Interviewer: The target is the acyl carrier protein from Pseudomonas: MDNVEERLNKVIAEQLGIEEADVITTANFETDLSADDLDITEIVISAERVFGITLDGDQVENVKTVNDLLVLVREKSPK

The starting binder is a nanobody, numbered sequentially rather than by an antibody scheme: QVQLQESGGGLVQPGGSLRLSCAASGFTLSDYDTRWYRQAPGEEREFVAFIFADDDSTNYADSVKGRFTISRDNGKNTLYLQMNSLKPEDTAVYFCVAKIARKDKSWGQGTQVTVSS

Computed backbone of the complex, before any changes:
């Protein structure tokens, strides 16, 4: 697990009130993690601040799984 | 008891301005991240603006960016939303929200904003 994935999992766990170990990369936010649209919105807001990035609303609209968000965060993060 | 009470809504013409207030009681507002959401009839709640407790940094929905400003006055324990250049699509009930526990959100009762000629 790389630094970006570990940091994103912390953001997700804190926002959802779950353990970091429960943040599985293939998990669906709604069906597996019980996140509603408001939870997902606030996860994105927190990730943008933690990583110093801006995520496109159109791309965020298509986020269903933890991996979907991880891909976007990696794409927007400086190397 | 933890309570949030919104006020300042009303009827305004397009292009007008309103300032919403959210008075907090039962907790110290500046200790928690706080935000505004809105809900138009028949629609789901929509994020509007967010302010982080630790550094006062802000985040806005694209639809309101440049027109709305979130702020707070810690001495009055009150969150604000300054809304400028209002449009009919801003018509909604506006809610302030504080997340006091990891799983719990405290919501206000909402204040109606109507933008119509």
């Amino acid at each position: 697990m790389d630094n970006v994935e570990e940091r994103l999992n912390k953001v997700i766990a804190e926002q959802l009130g779950i353990e970091e170990a429960d943040v599985i990369t293939t998990a669906n936010f709604e069906t597996d993690l019980s996140a509603d649209d408001l939870d997902i919105t606030e996860i994105v807001i927190s990730a943008e601040r933690v990583f110093g990035i801006t995520l496109d609303g159109d791309q965020v609209e298509n986020v269903k799984t933890v991996n979907d968000l991880l891909v976007l965060v990696r794409e927007k993060s400086p190397k | 008891q933890v309570q949030l009470q919104e006020s300042g809504g009303g009827l305004v013409q397009p292009g007008g301005s309103l300032r919403l207030s959210c008075a907090a009681s039962g907790f110290t507002l500046s200790d928690y991240d706080t935000r505004w959401y809105r809900q138009a009839p028949g629609e789901e709640r929509e994020f509007v603006a967010f302010i982080f407790a630790d550094d006062d940094s802000t985040n806005y929905a694209d639809s309101v960016k440049g027109r709305f400003t979130i702020s707070r006055d810690n001495g009055k324990n009150t969150l604000y939303l300054q809304m400028n250049s209002l449009k009919p699509e801003d018509t909604a009930v506006y809610f302030c929200v504080a997340k006091i526990a990891r799983k719990d959100k405290s919501w206000g009762q909402g204040t109606q904003v109507t933008v119509s000629s």

How does it sit?

Designer: Every structure and binding effect here is predicted, with nothing made or tested. The nanobody's F47, F50 and F52 cover a helical patch around the target's I45, while its Y37 and W107 meet L38. Salt bridges join binder R35 to target E42, K105 to D39, and both D54 and D55 to R49. This design is our first baseline.

Interviewer: Is D54Y with R102F likely to strengthen binding?

Designer: No, it probably weakens it. In CDR2, D54 loses the charge that pairs with the target's R49; in CDR3, R102 gives up its flexible side chain beside the target's G17. The mutant has no reliable pose, and neither replacement can be blamed alone.

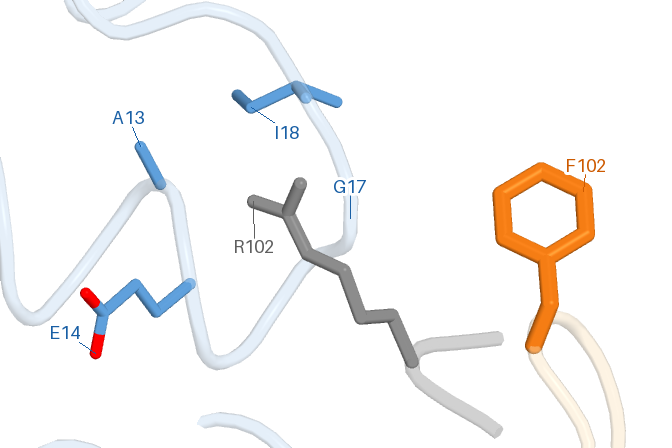
R102F overlaid on the earlier pose near target E14 and G17, with old side chains gray, new ones orange and target residues blue. Each close-up shows one of several predicted models, with close polar atoms joined by dashes; the text counts only contacts that most of the models share.

Interviewer: How do F50L, F52S and S57Q together affect recognition?

Designer: Predicted recognition suffers badly. The two CDR2 rings cover the target's E42, I45, S46 and R49, whereas S57 only grazes R49. No dependable pose emerges, plausibly because the smaller side chains leave that helix poorly covered.

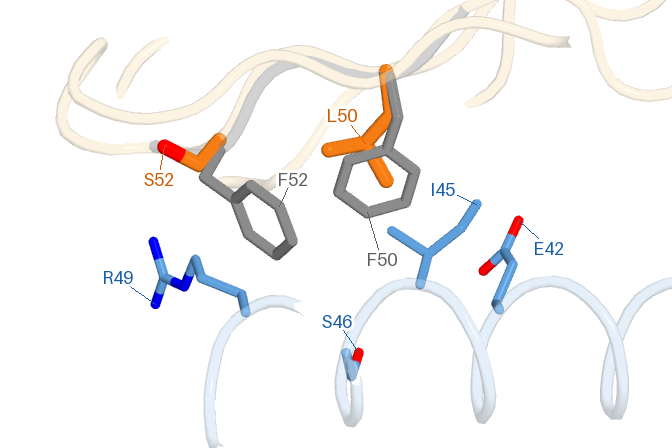
F50L and F52S overlaid on the earlier pose, with target E42, I45, S46 and R49.

Interviewer: Is the K99R mutant going to bind worse?

Designer: No, the prediction is better, and it becomes the baseline. In CDR3, lysine hydrogen-bonds to the backbone of the target's Q15. Arginine keeps that bond, adds backbone bonding and packing with L16, and forms a salt bridge with D39. Its broad, charged tip can serve several partners, which seems to outweigh a few contacts lost elsewhere.

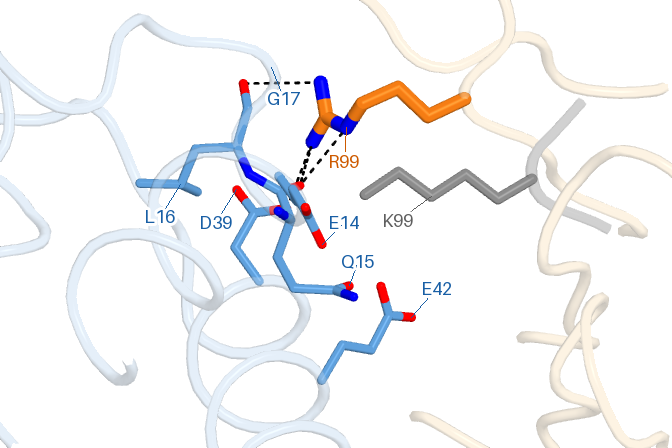
K99R with target Q15, L16 and D39.

Interviewer: Would D54T with S57G be a step backward?

Designer: Yes, modelled binding worsens sharply. Threonine only brushes the target's R49, where aspartate makes a salt bridge, and glycine loses serine's faint contact there. The missing charge is a likely cause, though glycine may also loosen CDR2.

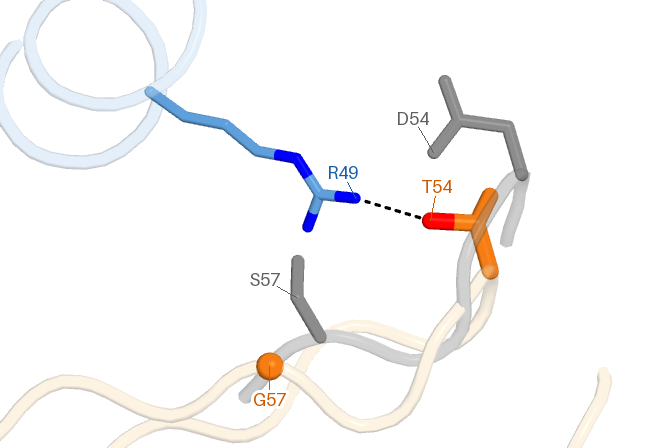
D54T and S57G with target R49.

Interviewer: Are D33S, D55L and N59R likely to strengthen binding?

Designer: No, they probably weaken it greatly, leaving no trustworthy pose. D33 in CDR1 hardly reaches the target's Q15, but D55 pairs with R49 and N59 rests against I45. Removing an acid and adding a positive charge near R49 could both hurt.

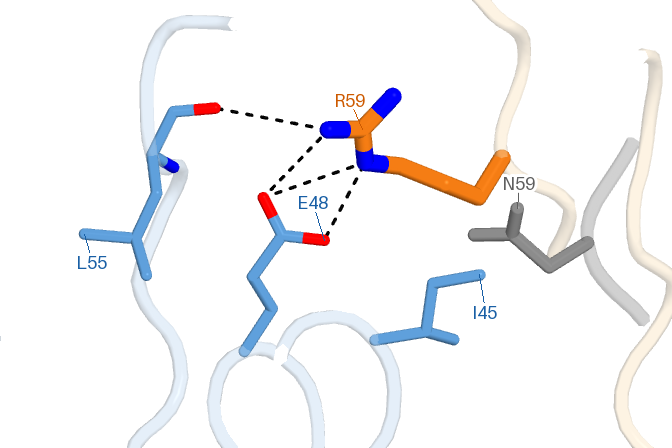
N59R with target I45 and E48.

Interviewer: What happens to recognition with R35P, F52I and K105R?

Designer: It suffers heavily in the prediction, with no settled pose. Proline removes R35's salt bridge to the target's E42 and may distort the binder's backbone. Isoleucine takes away the ring over I45, S46 and R49. K105R keeps the charge facing D39, but its own effect is hidden.

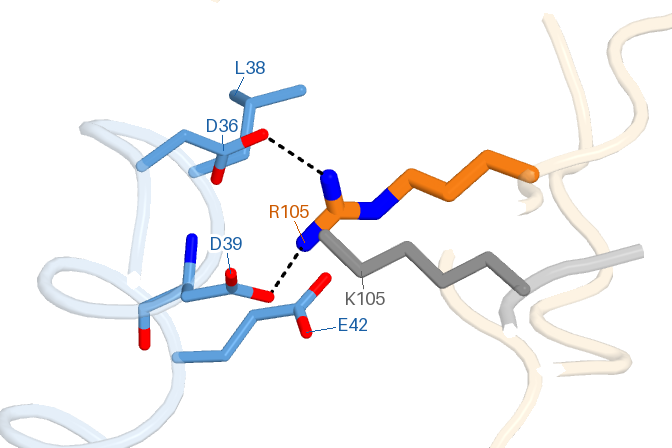
K105R with target L38, D39 and E42.

Interviewer: Is the F50K mutant going to bind worse?

Designer: Yes, it is expected to be much worse. Phenylalanine lies against the target's E42, and lysine forms a salt bridge with it instead. That sounds attractive, but burying a charge costs its surrounding water, and this site apparently prefers a nonpolar ring.

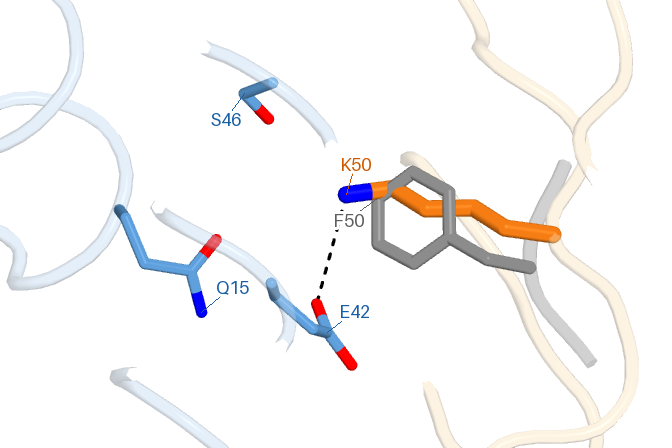
F50K with target Q15, E42 and S46.

Interviewer: Would R99Y with R102K be a step backward?

Designer: Yes, a long one for predicted binding, and the pose becomes uncertain. Tyrosine cannot reproduce R99's salt bridge with the target's D39, and may not fit against the Q15 and L16 backbone. R102, which pairs with the target's E19 in this baseline, stays positive as lysine. I suspect position 99, without proof.

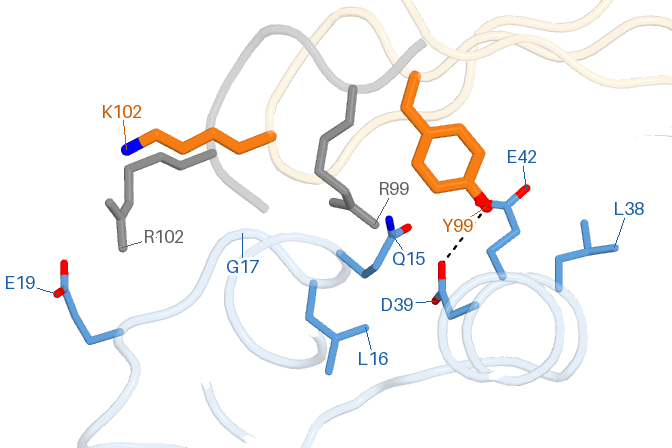
R99Y and R102K with target Q15, L16, E19 and D39.

Interviewer: Are R102P, D104E and K105Y likely to strengthen binding?

Designer: Yes, likely, and all three enter the baseline. Proline trades the salt bridge with the target's E19 for packing against G17, and may stiffen CDR3. Tyrosine swaps lysine's salt bridge with D39 for a hydrogen bond and also lies against L38 and E42. Position 104 makes no lasting contact either way. The added packing may explain the gain, but the credit belongs to the set.

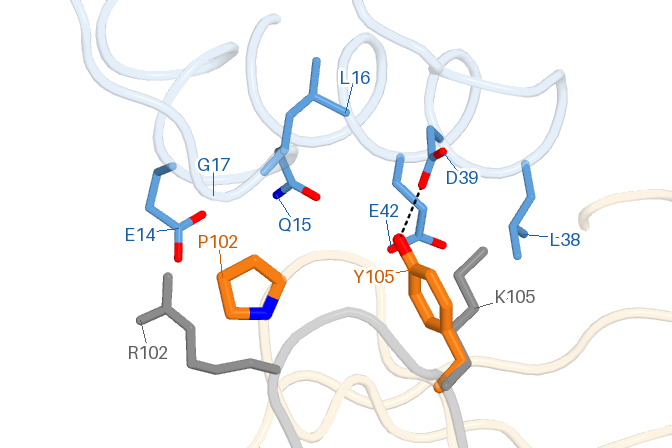
K105Y and R102P, with the old binder overlaid on the new pose, near target G17, L38, D39 and E42.

Interviewer: Could you help me understand how F52N affects recognition?

Designer: Computed recognition suffers. Asparagine still touches the target's R49 but loses I45, and the binder's D54 loses its salt bridge to R49. A small polar group seems a poor cover for isoleucine.

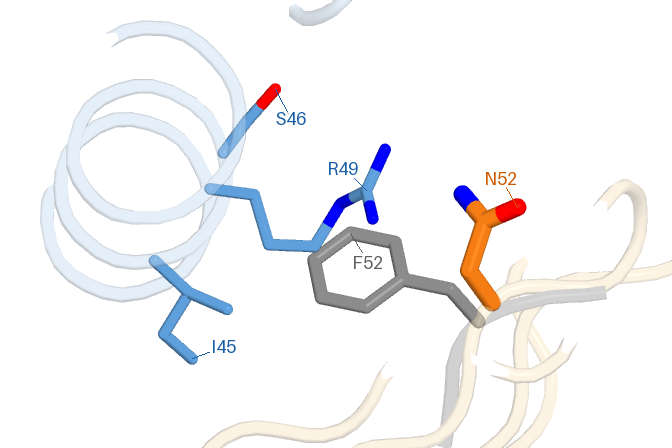
F52N with target I45, S46 and R49.

Interviewer: Is a mutant with D54N, D55S and R99H going to bind worse?

Designer: Yes, far worse by prediction, with no credible pose. Both acids facing the target's R49 become neutral, and a shorter, mostly uncharged histidine replaces the arginine that bonds to Q15's backbone. Both ends of the interface probably lose their grip.

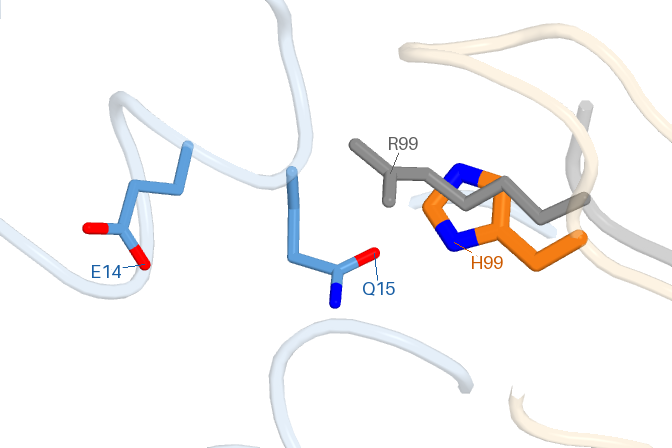
R99H with target E14 and Q15.

Interviewer: Would F50V, F52M and R99Q be a step backward?

Designer: Yes, expected binding falls steeply. Valine scarcely reaches the target's I45, methionine keeps R49 but loses I45, and the binder's N59 slips off it too. Glutamine hydrogen-bonds to the target's Q15 without arginine's packing or charge. Uncovering I45 plausibly accounts for part of the loss.

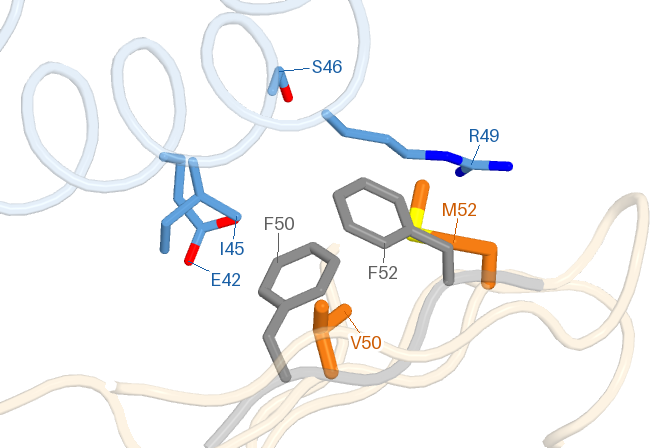
F50V and F52M with target E42, I45, S46 and R49.

Interviewer: Is D33N with Y105F likely to strengthen binding?

Designer: Yes, likely, so this is the new baseline. Aspartate has no stable contact, whereas asparagine hydrogen-bonds to the target's E42 and removes a negative charge near an acidic surface. Phenylalanine gives up tyrosine's hydrogen bond to D39 and its contact with E42, and packs against L38 and D39. The binder's framework R45 also gains a salt bridge with the target's D37. Either replacement could be responsible.

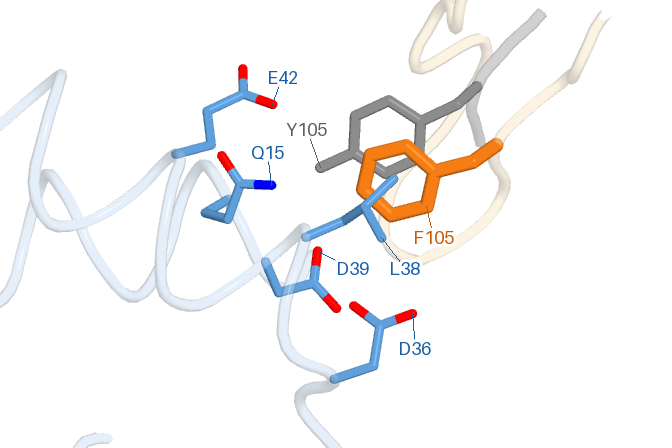
Y105F with target L38, D39 and E42.

Interviewer: What do R99S, P102T and F105L do to recognition?

Designer: Modelled recognition suffers greatly. In this baseline R99 pairs with the target's E14 and E42 and holds Q15; serine keeps none of that. Threonine loses proline's packing on G17, and leaches little support from a faint touch on E14. Leucine only skims L38, where phenylalanine covers both L38 and D39. CDR3 appears to lose much of its hold.

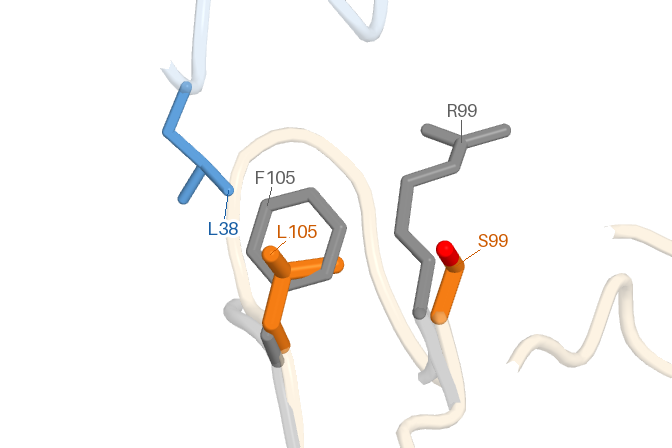
F105L and R99S, with the old binder overlaid on the new pose, near target L38.

Interviewer: Is F52M alone going to bind worse?

Designer: Yes, the prediction is much worse, with no reliable pose. Phenylalanine spans the target's I45, S46 and R49. Methionine is hydrophobic too, so the ring's flat, rigid shape probably matters.

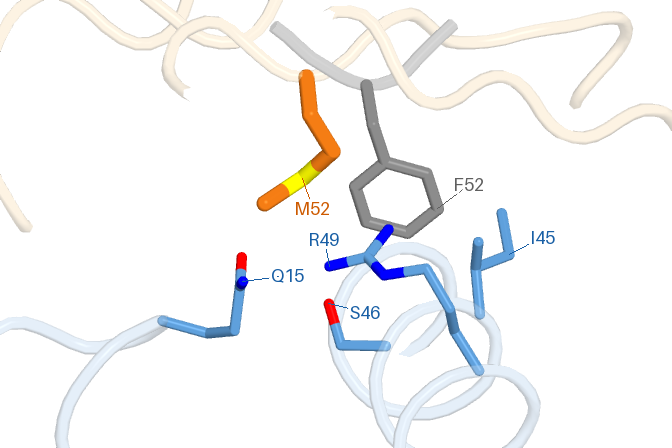
F52M with target I45, S46 and R49.

Interviewer: Would F50Y be a step backward?

Designer: Yes, predicted binding worsens markedly. Tyrosine keeps phenylalanine's packing against the target's E42 and I45 and adds a hydrogen bond to E42, while the binder's N33 loses its own. The hydroxyl may crowd that spot, but the contacts don't explain so large a drop.

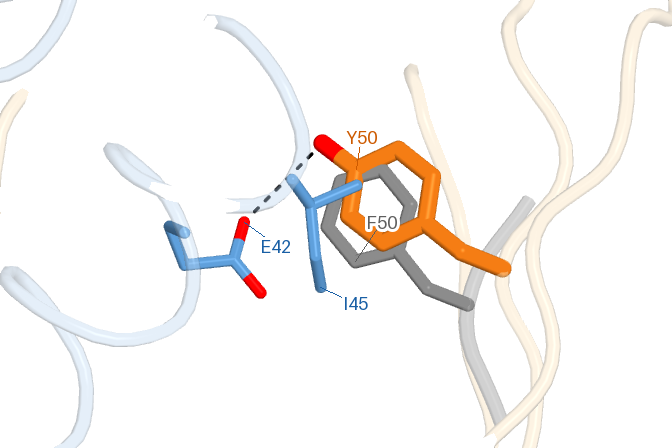
F50Y with target E42 and I45.

Interviewer: Which design comes out best overall?

Designer: The one carrying D33N, K99R, R102P, D104E and K105F, the last reached by way of tyrosine. It is predicted to bind far better than the start, with a confidently modelled interface: QVQLQESGGGLVQPGGSLRLSCAASGFTLSDYNTRWYRQAPGEEREFVAFIFADDDSTNYADSVKGRFTISRDNGKNTLYLQMNSLKPEDTAVYFCVARIAPKEFSWGQGTQVTVSS

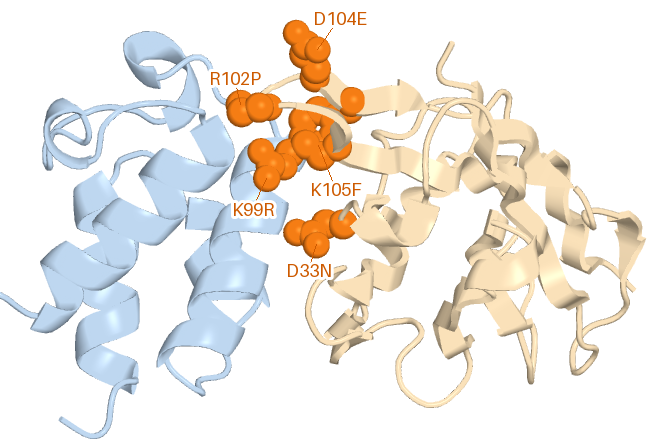
The final complex, with the target pale blue, the binder pale orange and side chains that differ from the start as orange spheres.

Interviewer: What does this target want from a binder?

Designer: The predictions favor rings over its hydrophobic patches: binder F47, F50 and F52 around target I45, and Y37, F105 and W107 around L38. They favor complementary charges nearby, with binder R35 at target E42, R45 at D37, and D54 and D55 at R49. Arginine at 99 reaches the target's E14, E42 and the Q15 backbone. Binder N33 at target E42 and P102 at G17 also fit, though their support comes only from combined replacements.

The predictions argue against giving up phenylalanine at 50 or 52, even for tyrosine at 50 or methionine at 52. Every mutant that removes a CDR2 acid or R99 also fares worse, though always with other changes alongside. A new salt bridge or hydrogen bond is not enough by itself to improve predicted binding.